The site on PqqD, a bacterial protein of pyrroloquinoline quinone biosynthesis, posed a problem of mixed chemistry. A binder had to cover both strands and helices, where greasy side chains lay among charges and backbone groups that resist burial without a partner. All structures and outcomes described here are unverified predictions from a model.

Target sequence: MLNKKLKLSPSVLKRFEPSVGYCFYNARNKACINTDYTSGTIVAALDGTLSVKEVLDILLENNKDVSSETLKEKLVNIFETLLKEEFLDEID

Starting minibinder, 64 residues: EPDEPDEDYPPEFLANIKEFVKNIKKGTRKPPKGAKLLDFGLSEKQSKKAAKAFLKAMKKKRKS

Predicted structure:
Amino acid sequence: MLNKKLKLSPSVLKRFEPSVGYCFYNARNKACINTDYTSGTIVAALDGTLSVKEVLDILLENNKDVSSETLKEKLVNIFETLLKEEFLDEID
Amino acid sequence: EPDEPDEDYPPEFLANIKEFVKNIKKGTRKPPKGAKLLDFGLSEKQSKKAAKAFLKAMKKKRKS
Repeated sequence: MLNKKLKLSPSVLKRFEPSVGYCFYNARNKACINTDYTSGTIVAALDGTLSVKEVLDILLENNKDVSSETLKEKLVNIFETLLKEEFLDEID
Repeated sequence: EPDEPDEDYPPEFLANIKEFVKNIKKGTRKPPKGAKLLDFGLSEKQSKKAAKAFLKAMKKKRKS
């Protein structure tokens, strides 16, 4: 997982709602996912430039009061869910 | 008739957006029925800081 580079699928529509978060819709399967500001900003901007590890490191650098293992677990679970529901594509 | 497809979004997405906004404004952090709520559990302040850092890192990595 950490070595992977992920990209937002072209089938996904996105909507930013100020003070609320993001809404995502996958036209391929009609699934919806809702997020807070940070999660949505990261997902919406994924284009294969950063690895999952690089995303994790950025989050850890900006949230030193969060356990690295806890944040890693959350991030991996989020990206696994997004891959399973085809919101993200794996770059290889 | 439900044939006004001049919006950018499918009806099910519009319904999701409206319900999510409604829930959050009520102080309930719940996803609409049938959707999933994903977040890292960060405060609004921490989230804004992390998002800025993320976008900056992406711009830096994209430069040759």

## Variant 1: Leu38Glu/Arg62Lys

Within the binder, Leu38Glu/Arg62Lys decreased the predicted affinity. Leu38, on the binder's strand, had lain against target Ile33, Ile78 and Leu82 and paired its backbone with Asn34. Glutamate lost all of this and approached the like charge of target Asp36, and the pose shifted. Lys62 kept the salt bridge to target Asp47, making position 38 the likelier culprit.

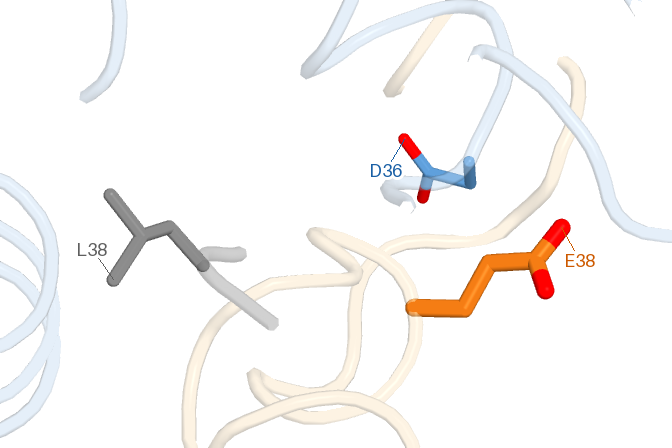
Leu38Glu near target Asp36, with the old binder laid onto the new pose (old side chain gray, new orange, target residues blue). Here and below, any dashes link polar atoms that lie close in one sampled model; some don't hold up in repeat predictions, and the text doesn't count them.

## Variant 2: Asn16Met/Leu38Tyr

Modeling suggested that, upon Asn16Met/Leu38Tyr, the binder lost affinity. Methionine, in the first helix, gave up a hydrogen bond to target Asn34. Tyrosine preserved the strand pairing but exchanged target Leu82 for Thr81, perhaps fitting this aliphatic patch poorly. Either replacement could have been responsible.

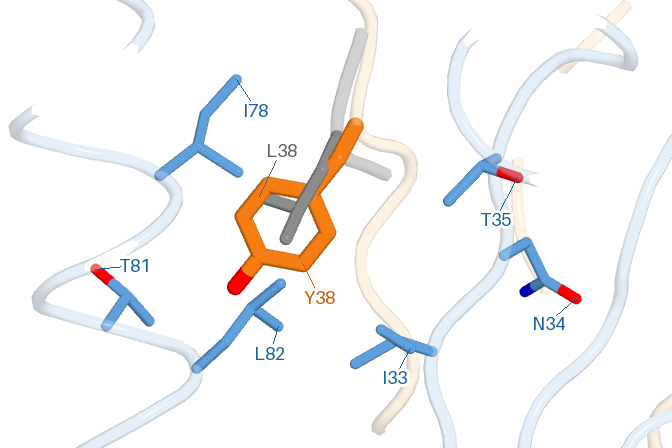
Leu38Tyr with target Ile33, Asn34, Ile78, Thr81 and Leu82.

## Variant 3: Glu12Tyr/Phe20Leu

With Glu12Tyr/Phe20Leu, the binder was predicted to hold the target less firmly. In the first helix, Tyr12 gained contact with target Cys32, while Leu20 kept Val20 and Asn34 but lost Cys23. Neighboring binder Val21 also lost its contacts, so the helix may have sat less snugly.

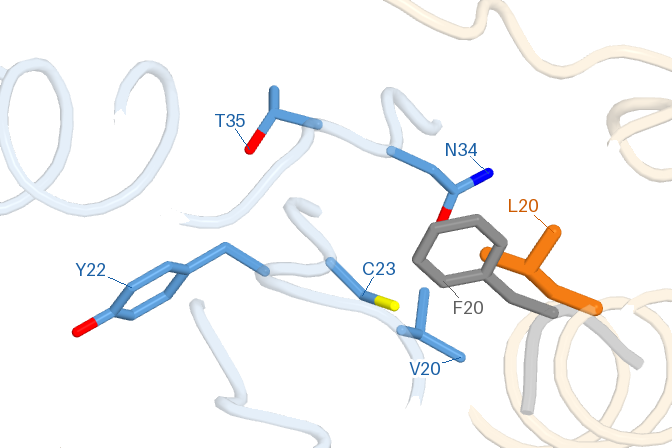
Phe20Leu with target Val20, Cys23 and Asn34.

## Variant 4: Pro2Glu/Ser47Asp

The Pro2Glu/Ser47Asp mutant looked like an improvement in the model. Position 2 made no lasting contact either way. Ser47, in the second helix, had hydrogen-bonded to target Asp36 and Thr38. Aspartate kept a bond to Thr38 and added bonds to the backbone of Tyr37 and Thr38. Carboxylates accept hydrogen bonds well from backbone amides, which probably outweighed repulsion from target Asp36. This became the current lead.

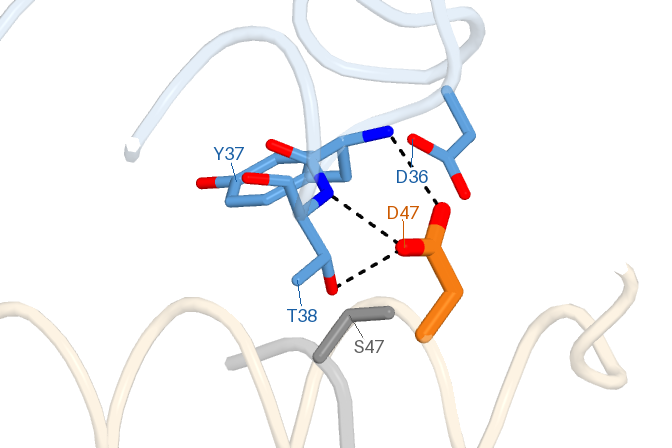
Ser47Asp with target Asp36, Tyr37 and Thr38.

## Variant 5: Pro31Lys/Ala51Lys

Computed affinity fell sharply with Pro31Lys/Ala51Lys. The loop proline had only grazed the target. Ala51, in the second helix, had nestled against target Tyr37 and Thr38, with a backbone hydrogen bond to the latter. Lys51 lost these and reached Thr41 instead, suggesting too little room for a long side chain.

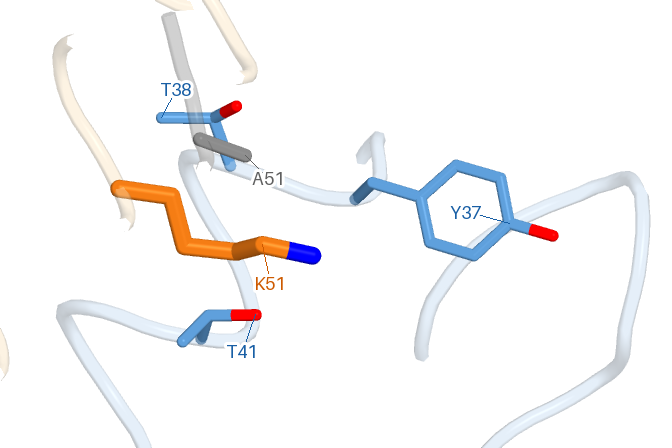
Ala51Lys with target Tyr37, Thr38 and Thr41.

## Variant 6: Ala53Phe/Phe54Val

The Ala53Phe/Phe54Val change lowered the binder's expected affinity. Phe53 found no partner beyond target Asn62, which alanine already touched. Phe54 had spanned target Ile42, Val55 and Ile58; valine missed Val55 and probably left this hydrophobic surface underfilled.

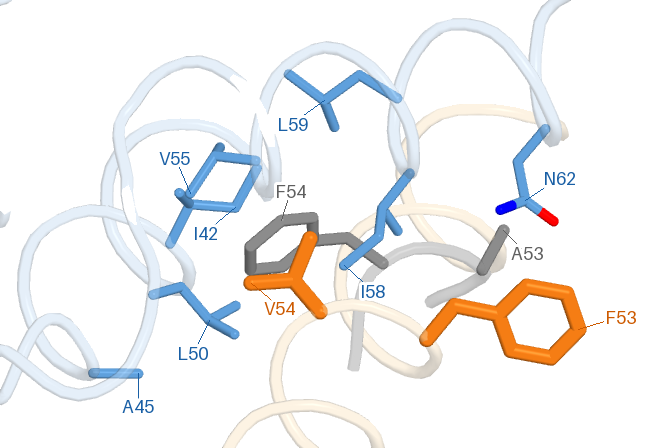
Ala53Phe/Phe54Val with target Ile42, Val55, Ile58 and Asn62.

## Variant 7: Phe40Leu/Met58Ile

Modeling suggested that the binder retained its affinity upon Phe40Leu/Met58Ile. Phe40 reached from a loop into a pocket among the target's helices. Leucine lost Ser39, Ile42 and Leu71 there but kept Leu59, Leu75 and Ile78, apparently enough. In the second helix, Ile58 only brushed target Leu50, which methionine had contacted. The current lead stood.

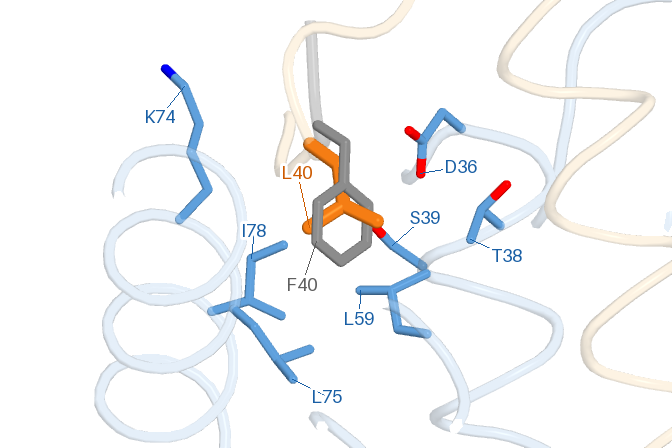
Phe40Leu with target Leu59, Lys74, Leu75 and Ile78.

## Variant 8: Ile24Val/Lys36His

With Ile24Val/Lys36His, the binder's predicted grip was about as firm as before. Valine preserved the contact with target Val20. On the strand, histidine gave up the salt bridge to target Glu85 but touched Ile33 and Thr81 and added backbone pairing with Cys32, possibly an even trade. Neither replacement was carried forward.

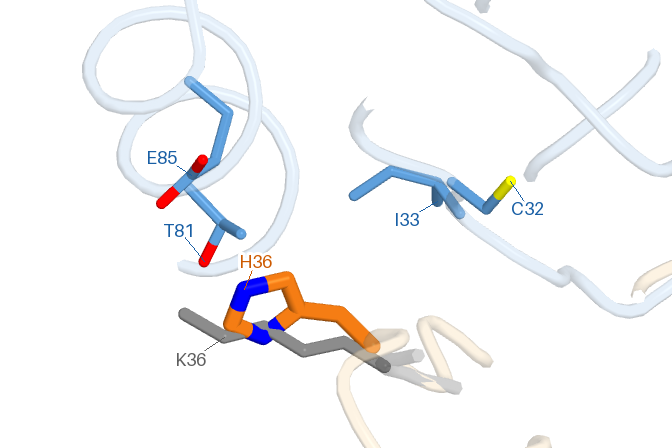
Lys36His with target Cys32, Ile33, Thr81 and Glu85.

## Variant 9: Leu38Asn/Ala51Asn

In the model, Leu38Asn/Ala51Asn looked like a step backward. Asn38 lost target Thr81, Leu82 and the backbone pairing with Asp36, placing a polar amide on a greasy patch. Asn51 traded target Tyr37 and Thr38 for a hydrogen bond to Thr41. Both plausibly contributed.

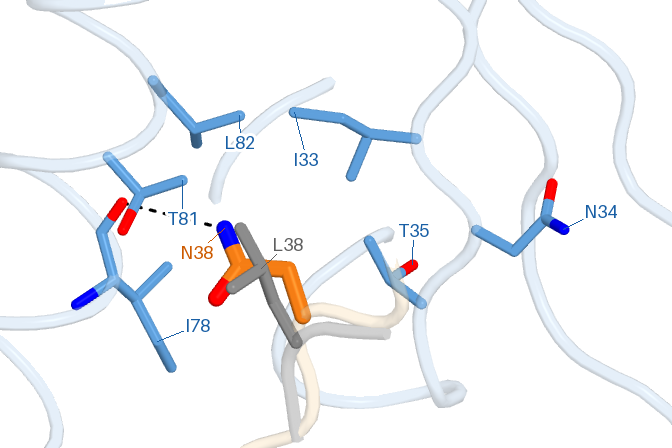
Leu38Asn with target Ile33, Asn34, Ile78, Thr81 and Leu82.

## Variant 10: Asp3Asn/Met58Phe

Asp3Asn/Met58Phe was computed to be an upgrade. Asp3, in the N-terminal tail, had lacked a stable partner; asparagine touched target Arg15 and Phe16 and hydrogen-bonded to the latter's backbone. Phe58 added target Ala45 to the Leu50 contact. Either tail anchoring or extra burial could explain the gain, and both replacements entered the current lead.

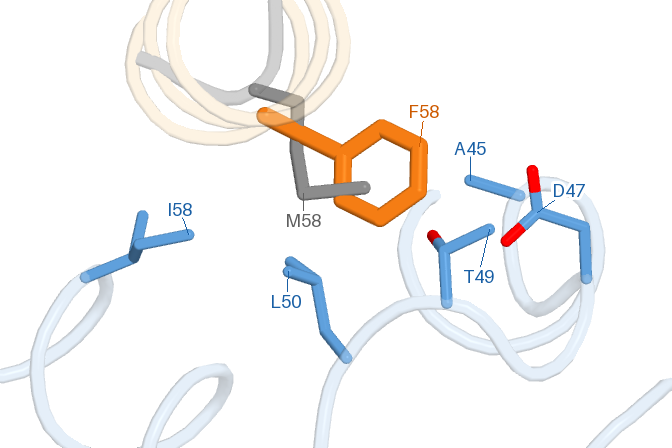
Met58Phe with target Ala45 and Leu50.

## Variant 11: Leu37Lys/Lys48Met

The Leu37Lys/Lys48Met change reduced the modeled affinity. Leu37, on the strand, had rested against target Asn34 and Thr35, whereas lysine hardly reached Asn34. Met48 still touched target Tyr37 but lacked lysine's charge. The lost strand contacts offered the more visible explanation.

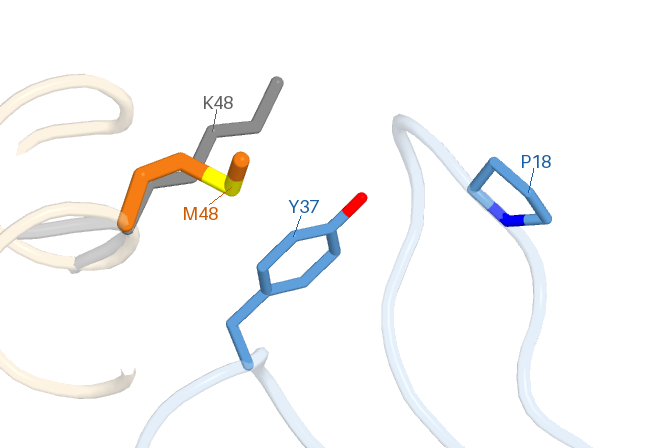
Lys48Met with target Pro18 and Tyr37.

## Variant 12: Phe20Thr/Lys48Arg

Modeling suggested that the binder gained affinity upon Phe20Thr/Lys48Arg. Threonine lost target Cys23, as leucine had, but kept Val20 and hydrogen-bonded to Asn34, which leucine's side chain could not. Arg48 stayed against target Tyr37 and added hydrogen bonds to it and to the Pro18 backbone. These polar pairings probably helped, though their shares were not separated. This became the current lead.

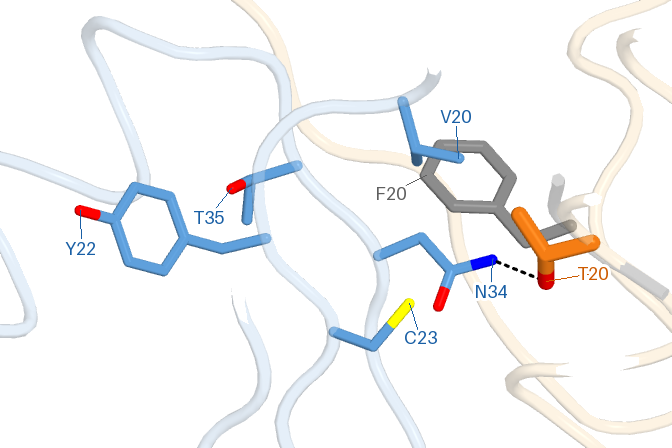
Phe20Thr with target Val20, Cys23 and Asn34.

## Variant 13: Asn3Tyr/Ala51Glu

With Asn3Tyr/Ala51Glu, the binder was expected to hold the target far less firmly. Tyrosine abandoned target Arg15 and Phe16 for Pro18, and binder Asp6 lost its salt bridge to Arg15. Glu51 hydrogen-bonded to target Thr41 but lost its close fit against Thr38. A loosened tail and crowding at position 51 were both plausible causes.

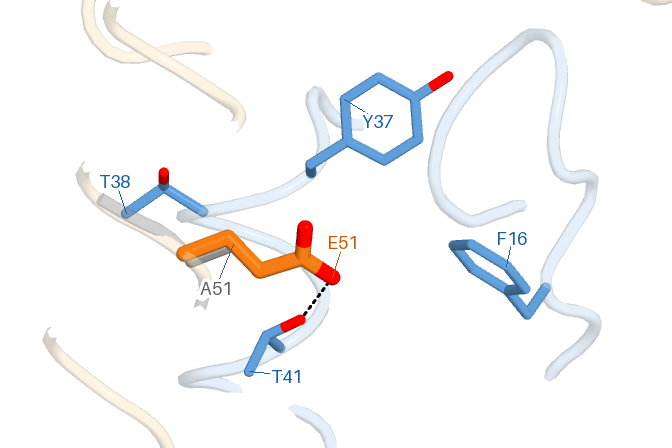
Ala51Glu with target Tyr37, Thr38 and Thr41.

## Variant 14: Phe40Leu/Ala51Val

The Phe40Leu/Ala51Val mutant looked like a large step backward in the model. Leucine lost target Ile42, Leu71 and, this time, Leu59. Valine added target Thr41 but lost the backbone hydrogen bond to Thr38, while binder Asp47 and Arg48 each lost a bond to the target's backbone. Since Leu40 had been tolerated in variant 7, the branched valine may have wedged the helix away.

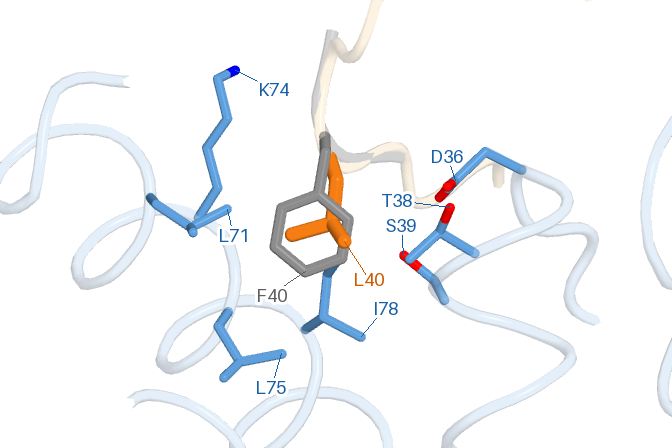
Phe40Leu with target Thr38, Ser39, Leu71, Leu75 and Ile78.

## Variant 15: Ile24Val/Phe58Val

Computed affinity rose with Ile24Val/Phe58Val. Val24 added target Val20 to its Ser19 contact. Val58 kept target Leu50 but lost Ala45, while binder Lys61 formed a salt bridge to Glu54 and binder Arg62 hydrogen-bonded to Thr49 and the Ala45 backbone. The helix end may have settled closer, although size alone did not explain all the results at position 58. This became the current lead.

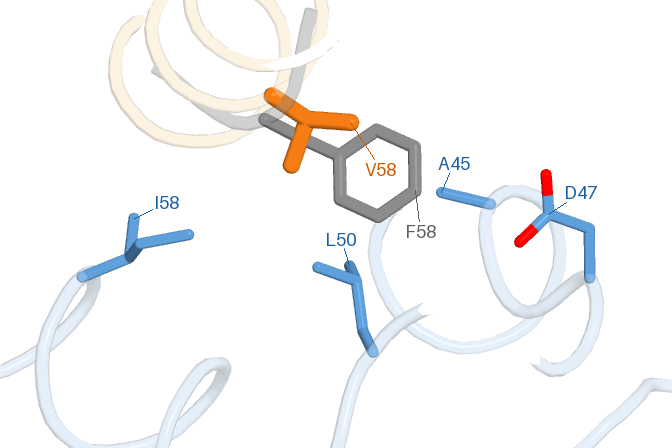
Phe58Val with target Ala45, Leu50 and Ile58.

## Variant 16: Pro31Ala/Phe40Met

The Pro31Ala/Phe40Met change decreased the binder's predicted affinity. Position 31 remained at the margin of the interface. Methionine lost target Ser39, Ile42, Leu59 and Ile78, and binder Leu38 lost its pairing with Asp36. Leucine had kept Ile78 in both of its variants, so methionine may have filled the pocket less well, though removing proline could also have loosened its loop.

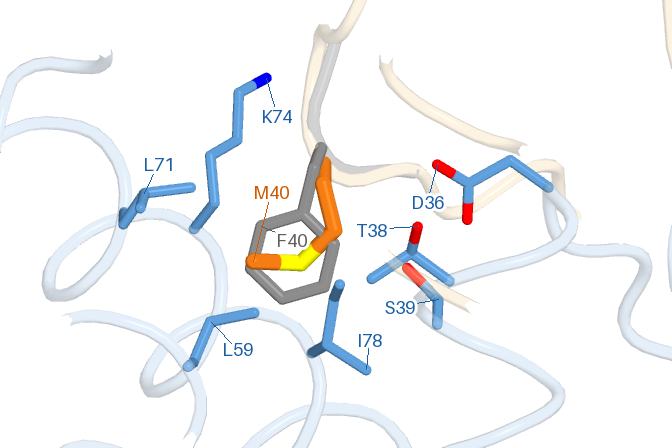
Phe40Met with target Thr38, Leu59, Leu71 and Ile78.

## What the target wanted

Variant 15 was the best design, predicted to bind far better than the start. It carried Pro2Glu/Asp3Asn/Phe20Thr/Ile24Val/Ser47Asp/Lys48Arg/Met58Val.

Final sequence: EENEPDEDYPPEFLANIKETVKNVKKGTRKPPKGAKLLDFGLSEKQDRKAAKAFLKAVKKKRKS

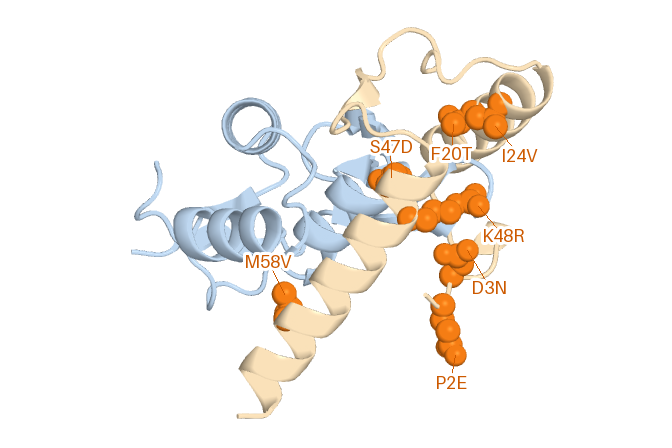
The final complex, with the target pale blue, the binder pale orange and side chains differing from the start as orange spheres.

The predictions favored hydrophobic anchors on the binder: Leu38 on a strand paired with the target's, Leu37 beside it, Phe40 in the helical pocket and Phe54 against target Ile42, Val55 and Ile58. Binder Phe13 covered the target's strands but was never varied. Modest hydrophobic side chains sufficed at positions 24 and 58.

Around these anchors, the predictions favored hydrogen-bonding side chains: binder Asn3, Asp47 and Arg48 addressing the target's backbone, and Thr20 addressing its Asn34. They argued against polar or aromatic replacements at binder position 38, lysine at 37, methionine at 40, a small residue at 54 and, most strongly, anything larger than alanine at 51. Because replacements always came in pairs, each preference remained an inference.